Recognizing an acidic helical surface on a DUF732 protein

A surface that mixes carboxylates with nonpolar side chains makes competing demands on a partner, which must cover the hydrophobic patches while compensating any charged group it strips of water. The DUF732 domain-containing protein of Mycolicibacterium conceptionense poses this problem to a helical minibinder of 84 residues. Every structure and binding effect described here is computed rather than measured.

Target sequence: MARYRPMPALMAAAATALLLSGCSGGEETPPIKPKSEVDMGAWKDVLISNHNASSNPDMDKLYELTADQCDDTLDEMRTGLAIAIDNHYLTPDTTRTNMMYVCPGREHIVDDALKAMQETDAKIREACRAPKELRTSDQKMWTDLEGC

Starting binder: MSEENKEIFADILSSFVKAMKRQLKHGLFNAEATIQALRRAMVVTNLDKDPEAAEIFEEILELIEEDPEEAVELMEEIIEELES

The two are predicted to dock like this:
């Protein structure tokens, strides 16, 4: 607590931020590119070519979306993909492509999240194969949700 | 609610808040998909068997359908309480 100097909070915050910059010399996690370093033209062309976007997508909005996703944990990425399941602009393939342009080297988390989702799908398939009269309460919740 | 269940529930809700805020900000929010995913998360973690968690969970689900921005605010309040 800076009791003796209500030093402008700016000074304390700036000092902390500067020290962190020195610690990044041993880069282990690929960086998130600033918007100015992203090849927006190439990124846009790939999205349109793959039918992942309209003929004139809003690349600034896509950058903001993707940069936020670049810092997702596995659980956060899995959740985001799960709640976007019916949005073709937020498919795993599109998300992976976006991350390859914004935070190249981090996009593998999309595949890790898909693997985790496949484990849940296996539980659903097992529940749907169980005779209705033998289903556990967990299996009944799954079958009610999935319509089997 | 046990301390383990509080931690699990807070972690689940935190992930959903982040994803929901992102999708609401960009006009991509889908309430049905969000509700289904949250129900799956509760079943996988057995939180659906905790009566206190289940009651809170049903309140959240109803609000997601009616007013997702208010649902996010409610979820944030619940996370803070779970972590207090």
């Amino acid at each position: 607590m800076a009791r003796y100097r209500p030093m402008p909070a700016l000074m304390a915050a700036a000092a902390t931020a500067l020290l962190l910059s020195g610690c990044s010399g041993g880069e282990e996690t690929p960086p998130i590119k600033p918007k100015s370093e992203v090849d927006m033209g190439a990124w846009k062309d790939v999205l349109i070519s793959n039918h992942n976007a309209s003929s004139n997508p809003d690349m600034d909005k896509l950058y903001e979306l993707t940069a936020d996703q670049c810092d997702d944990t596995l659980d956060e990425m899995r959740t985001g993909l799960a709640i976007a399941i019916d949005n073709h602009y937020l498919t795993p393939d599109t998300t992976r492509t976006n991350m390859m342009y914004v935070c190249p080297g981090r996009e593998h988390i999309v595949d890790d999240a898909l693997k985790a989702m496949q484990e849940t799908d296996a539980k659903i398939r097992e529940a749907c194969r169980a005779p209705k009269e033998l289903r556990t309460s967990d299996q009944k919740m799954w079958t009610d949700l999935e319509g089997c | 609610m046990s301390e383990e269940n509080k931690e699990i529930f807070a972690d689940i809700l935190s992930s959903f808040v982040k994803a929901m805020k992102r999708q609401l900000k960009h006009g991509l929010f889908n309430a049905e998909a969000t509700i289904q995913a949250l129900r799956r998360a509760m079943v996988v973690t057995n939180l659906d068997k905790d009566p206190e968690a289940a009651e809170i969970f049903e309140e959240i689900l109803e609000l997601i359908e009616e007013d997702p921005e208010e649902a996010v605010e409610l979820m944030e309040e619940i996370i803070e309480e779970l972590e207090s």

In the starting model, the binder's first helix lies against target residues between Glu64 and Leu90, while its second runs from target Ile83 toward Trp142. Each mutant is built from and compared with the working design, the best so far. Swaps always refer to binder residues.

In Thr34→Val/Leu74→Tyr, the original threonine on helix 2 touches target Ile83, while the leucine on helix 4 has no lasting target contact. The pair is predicted to be inconsequential for binding and is set aside. Val34 still meets Ile83 and Tyr74 stays clear, suggesting that the threonine hydroxyl is dispensable.

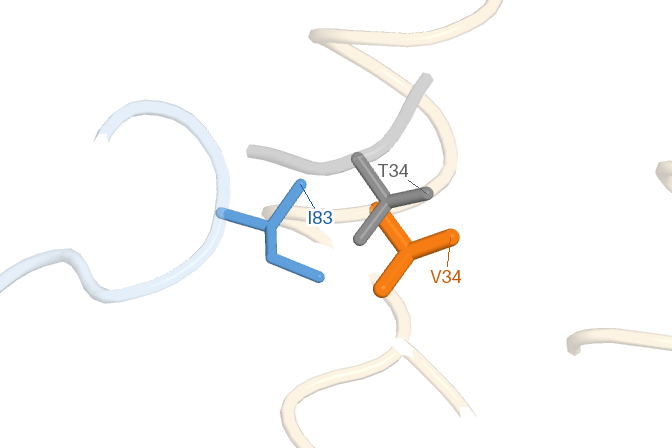
Thr34→Val beside target Ile83, with the old side chain gray, the new one orange and the target blue. The close-ups each come from a single predicted structure, whose polar contacts are dashed; the description keeps to bonds found in a majority of the models.

Phe16→Leu/Ala33→Trp alters a helix 1 ring resting against target Thr79 and Ile83, and a helix 2 methyl group also touching Ile83. The calculation predicts much weaker binding, and the swaps are dropped. The binder shifts, with Leu16 keeping only Ile83 and Trp33 lying against target Glu76 and Thr79. Loss of the ring, the bulk of the indole, or both may upset the fit.

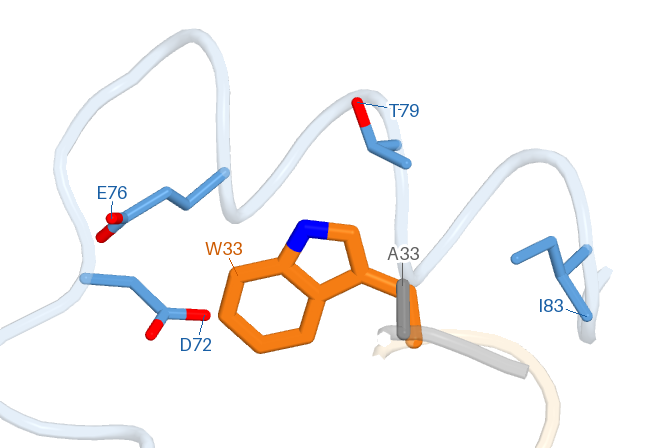
Ala33→Trp near target Glu76, Thr79 and Ile83, with the old binder laid onto the new pose.

Arg22→Lys/Ala33→His changes the same alanine and a helix 1 arginine that lies along target Leu65, Asp68 and Gln69, forming salt bridges with Asp68 and Asp72. Modelling suggests far poorer binding, so neither swap is kept. Lys22 retains the Asp72 bridge but loses Gln69 and the Asp68 bridge, and His33 meets target Ile83 and Asp86. An amine may span these acids less well than a broad guanidinium, though crowding at position 33 could also be responsible.

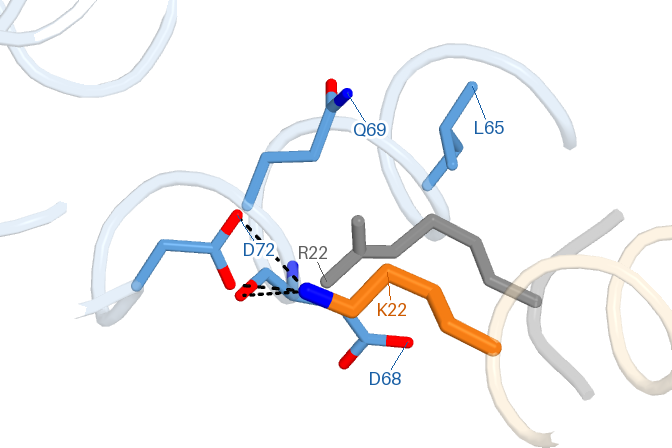
Arg22→Lys among target Leu65, Asp68, Gln69 and Asp72.

Ala37→Val/Asp48→Ala replaces a helix 2 alanine touching target Ala82 and a loop aspartate grazing target Met141. This mutant shows better predicted binding and becomes the working design. Val37 reaches both Ala82 and Ile83, while Ala48 remains marginal. Fuller hydrophobic coverage is a plausible cause, but so is removing a negative charge near an acidic target.

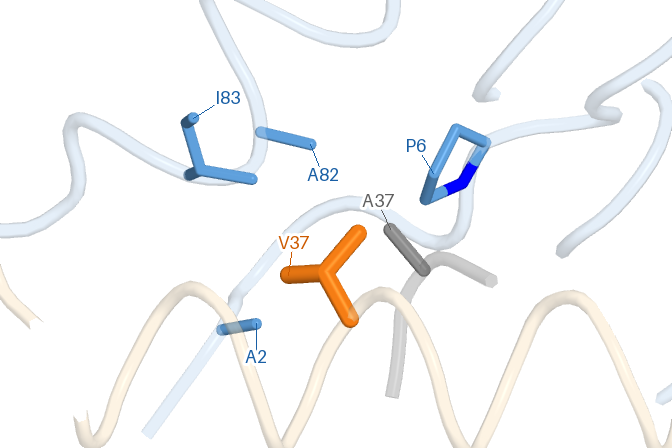
Ala37→Val beside target Ala82 and Ile83.

In Ile8→Met/Asn46→Tyr, the helix 1 isoleucine has no regular partner, whereas the loop asparagine hydrogen-bonds to target Asp138. Computed binding is essentially unaltered, and the working design stands. Met8 remains unengaged, and Tyr46 leans on target Asp138 and Trp142, perhaps making up in surface contact for the lost hydrogen bond.

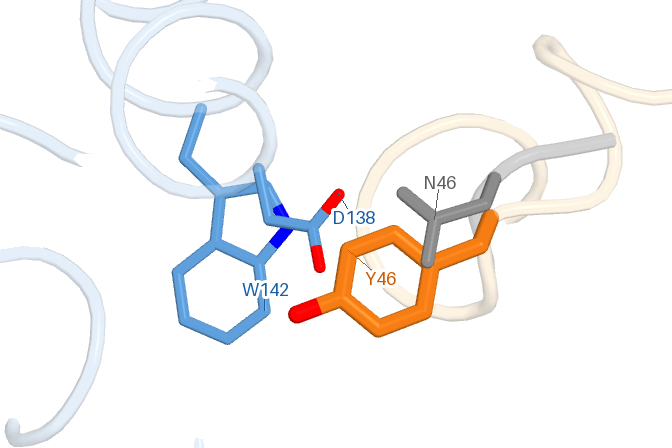
Asn46→Tyr beside target Asp138 and Trp142.

Asp11→Gly/Val44→Leu changes an unengaged helix 1 aspartate and a helix 2 valine that brushes target Ile124 and Trp142. The mutant is expected to engage the target about as tightly as the working design does, and is not adopted. Leu44 meets both residues more fully, so extra packing at this edge seems to count for little.

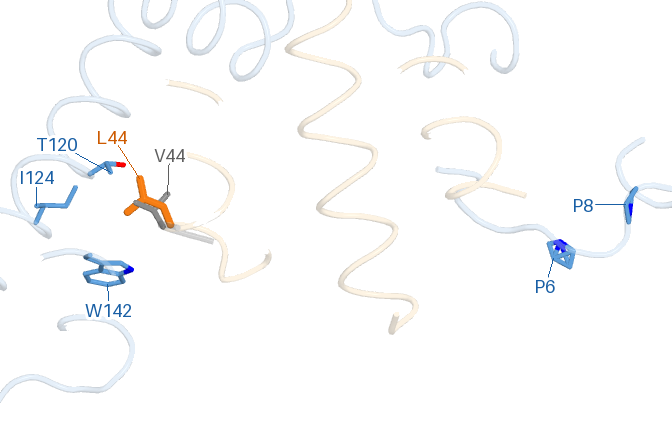
Val44→Leu near target Thr120, Ile124 and Trp142.

Ile8→Leu/Ile12→Val involves helix 1 residues that lack persistent target contacts. The swaps make no appreciable difference to predicted binding and are left behind. Neither new side chain engages the target, which probably explains the tolerance.

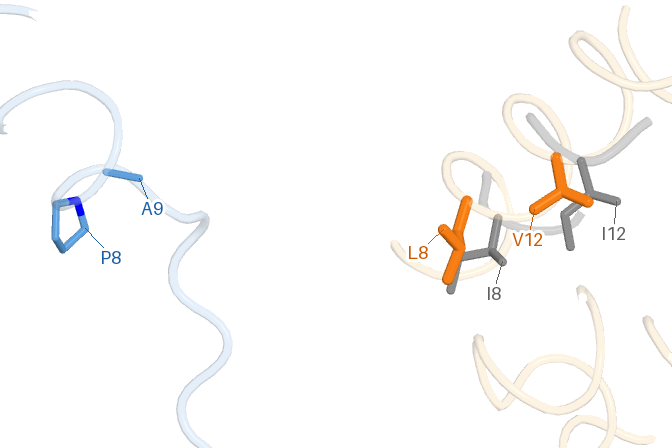
Ile8→Leu/Ile12→Val with target Pro8 and Ala9.

In Leu28→Ile/Arg40→Lys, the loop leucine touches target Leu90, and the helix 2 arginine pairs with target Asp121 while lying against Leu145. Binding is predicted to stay about the same, and the pair is not retained. Both replacements keep those contacts, as might be expected when hydrophobicity and charge are conserved.

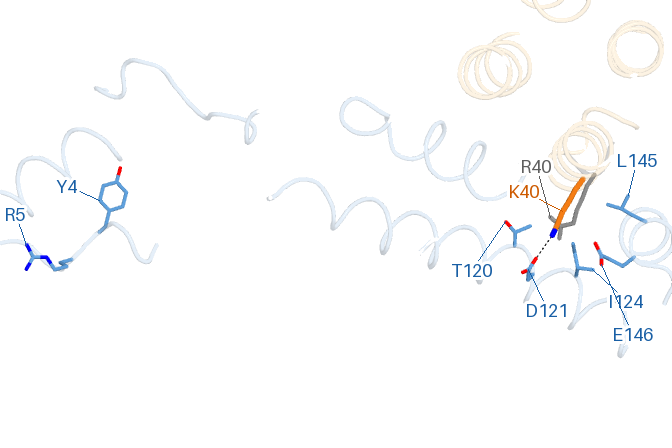
Arg40→Lys near target Asp121, Leu145 and Glu146.

Gln23→Lys/Val44→Ile alters a helix 1 glutamine against target Ile83 and Leu90, and the valine skimming target Ile124 and Trp142. Modelling suggests unchanged binding, leaving the working design in place. Lys23 loses Leu90, while Ile44 contacts target Thr120, Ile124 and Trp142. As with leucine, more bulk at 44 brings no evident gain, although the swaps could offset each other.

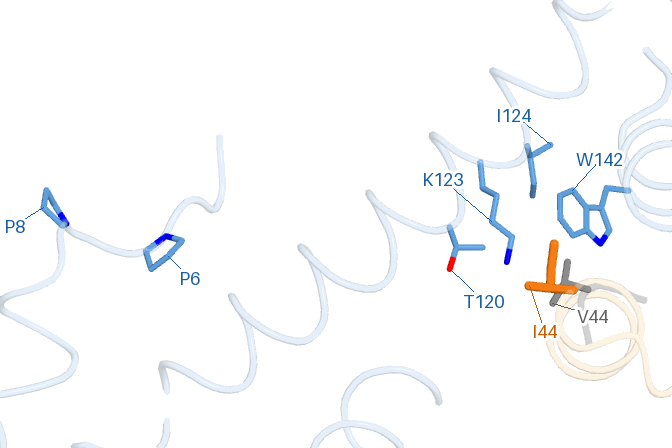
Val44→Ile near target Thr120, Ile124 and Trp142.

Asp11→Gln/Phe16→Tyr changes the unengaged aspartate and the ring covering target Thr79 and Ile83. The mutant shows similar predicted binding and is set aside. Gln11 finds no partner, and Tyr16 preserves the ring's contacts, suggesting room for a hydroxyl when the aromatic surface is maintained.

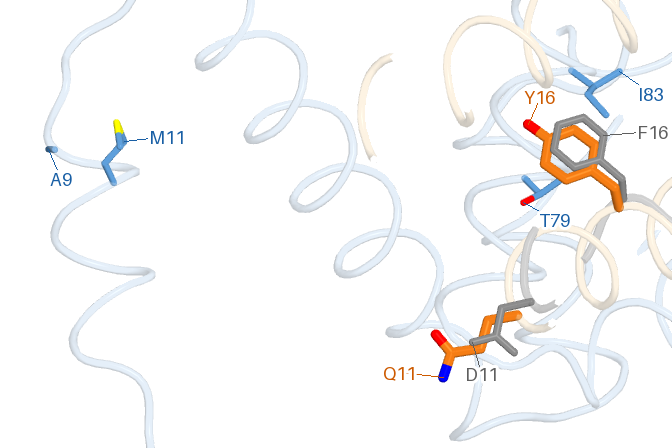
Asp11→Gln/Phe16→Tyr with target Ala9, Met11, Thr79 and Ile83.

Arg40→Lys/Val43→Thr replaces the arginine paired with target Asp121 and a helix 2 valine nestled among target Met141, Trp142 and Leu145. The computed result is unaltered binding, and neither swap is carried forward. Lys40 again keeps the salt bridge, and Thr43 keeps valine's neighbours, with a backbone hydrogen bond to Trp142. Its similar branched shape probably suffices.

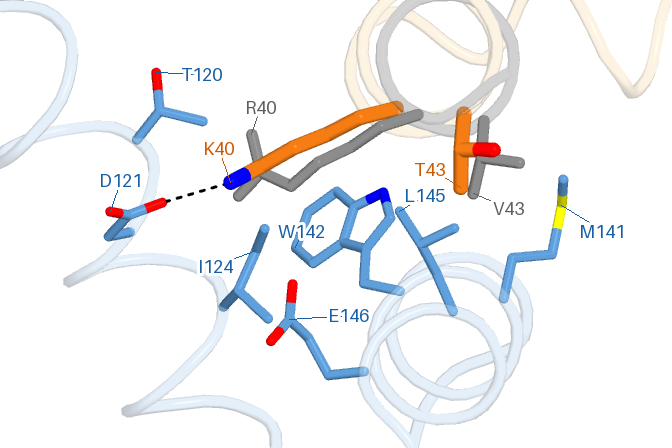
Arg40→Lys/Val43→Thr with target Asp121, Met141, Trp142 and Leu145.

Lys18→Val/Arg22→Ala acts on helix 1, where the lysine pairs with target Asp72 and Glu76 and the arginine with Asp68 and Asp72. This binder is predicted to hold the target far less tightly than the working design does, and is discarded. It adopts a different pose, with neither new residue in steady contact. The positive charges together appear to anchor the helix to the acidic patch.

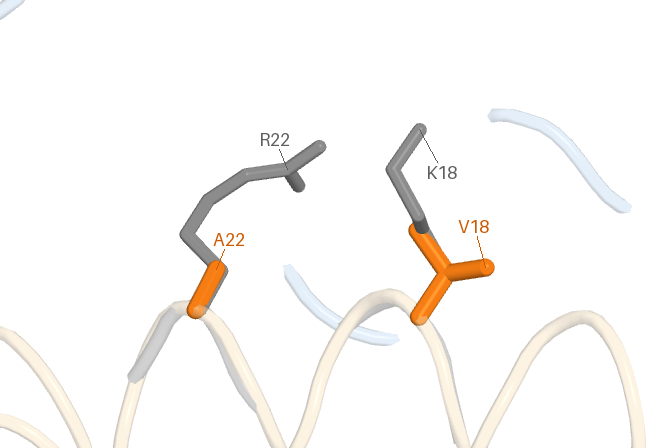
Lys18→Val/Arg22→Ala, with the old binder laid onto the new pose and no target residue near enough to draw.

Leu28→Ile/Gln36→Asn changes the loop leucine touching target Leu90 and a helix 2 glutamine with no stable partner. The pair is predicted to benefit binding and joins the working design. Ile28 now meets target Leu65 and Tyr89, Asn36 hydrogen-bonds to target Asp86, and binder Asn30 bonds to target Asn87. Binder Lys25 and His26 also engage target Asp68, but they do so in several neutral mutants too. The shorter amide may be better placed for Asp86, especially as Ile28 brings no gain alongside Lys40, but neither swap is tested alone.

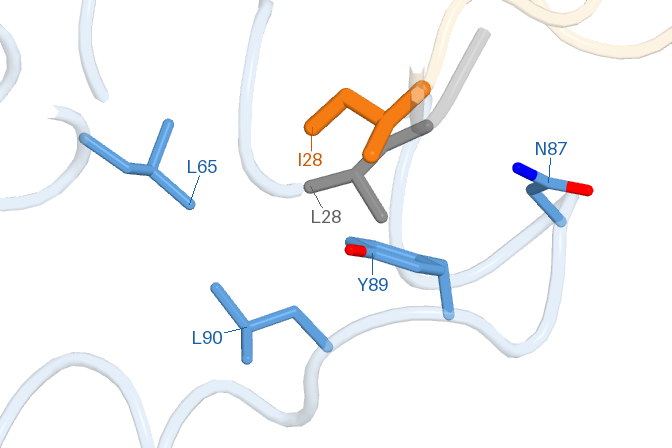
Leu28→Ile among target Leu65, Asn87, Tyr89 and Leu90.

Lys18→Asp/Ala33→Met replaces the lysine bridging target Asp72 and Glu76, and the alanine now against target Asp86 and Asn87. The calculation predicts weaker binding, and the mutant is rejected. Asp18 faces those acids with a like charge, Met33 touches target Ile83, and the new loop contacts of binder Ile28 and Asn30 disappear. Repulsion and crowding may both contribute.

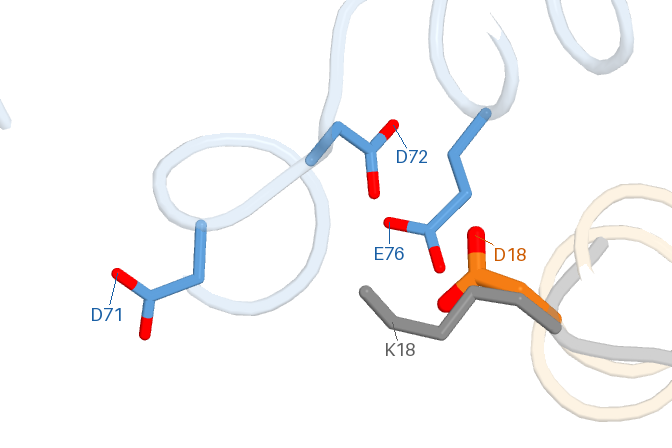
Lys18→Asp near target Asp71, Asp72 and Glu76.

In Ser15→Asn/Thr34→Val, the helix 1 serine touches target Glu76 and hydrogen-bonds to Thr79, while the threonine now only grazes target Ile83. Modelling suggests unchanged binding, so the working design stays. Asn15 loses the hydrogen bond but extends to target Asp75, and Val34 settles against Ile83, apparently an even exchange.

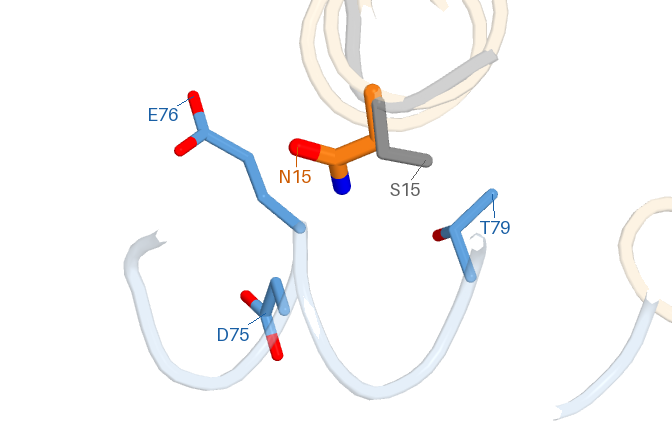
Ser15→Asn beside target Asp75, Glu76 and Thr79.

Phe16→Lys/Asn46→Leu replaces the ring over target Thr79 and Ile83, and the loop amide now hydrogen-bonded to target Asp138 and Trp142. The mutant shows much poorer predicted binding and is dropped. Lys16 bonds to Thr79 but loses Ile83, while Leu46 touches its neighbours without hydrogen bonding. Since tyrosine is tolerated at 46, a charge in place of the ring at 16 is the likelier cause, though this is not isolated.

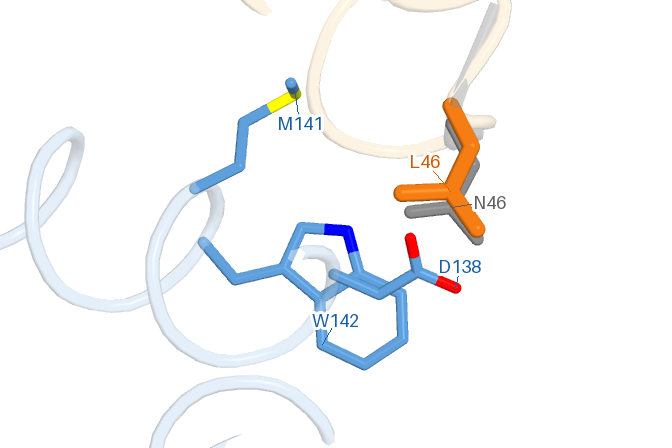
Asn46→Leu near target Asp138, Met141 and Trp142.

The best design overall carries Leu28→Ile/Gln36→Asn/Ala37→Val/Asp48→Ala. It is predicted to bind far better than the starting binder, with a confidently modelled interface.

Final binder: MSEENKEIFADILSSFVKAMKRQLKHGIFNAEATINVLRRAMVVTNLAKDPEAAEIFEEILELIEEDPEEAVELMEEIIEELES

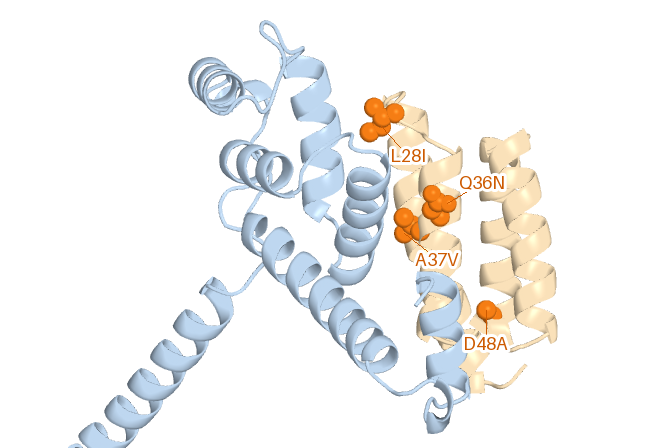
The final complex, with the target pale blue, the binder pale orange and side chains that differ from the start as orange spheres.

The predictions favor a binder with positive charge on helix 1, where Lys18 and Arg22, accompanied by Lys25, face target Asp68, Asp72 and Glu76. Beside these, they favor an aromatic ring at 16 and a compact hydrophobe such as valine at 37 to cover target Thr79, Ala82 and Ile83. Around that core, the preferred design sets Ile28 against target Leu65 and Tyr89, offers the short amides of Asn36 and Asn30 to target Asp86 and Asn87, and leaves position 48 uncharged. Arginine or lysine serves at 40 and a small branched residue at 43, while added bulk at 44 or 46 brings no predicted gain. Bearing in mind that the swaps come in pairs, the predictions argue against removing or reversing the helix 1 charges, exchanging Arg22 for lysine, giving up the ring at 16, or putting a large side chain in place of Ala33.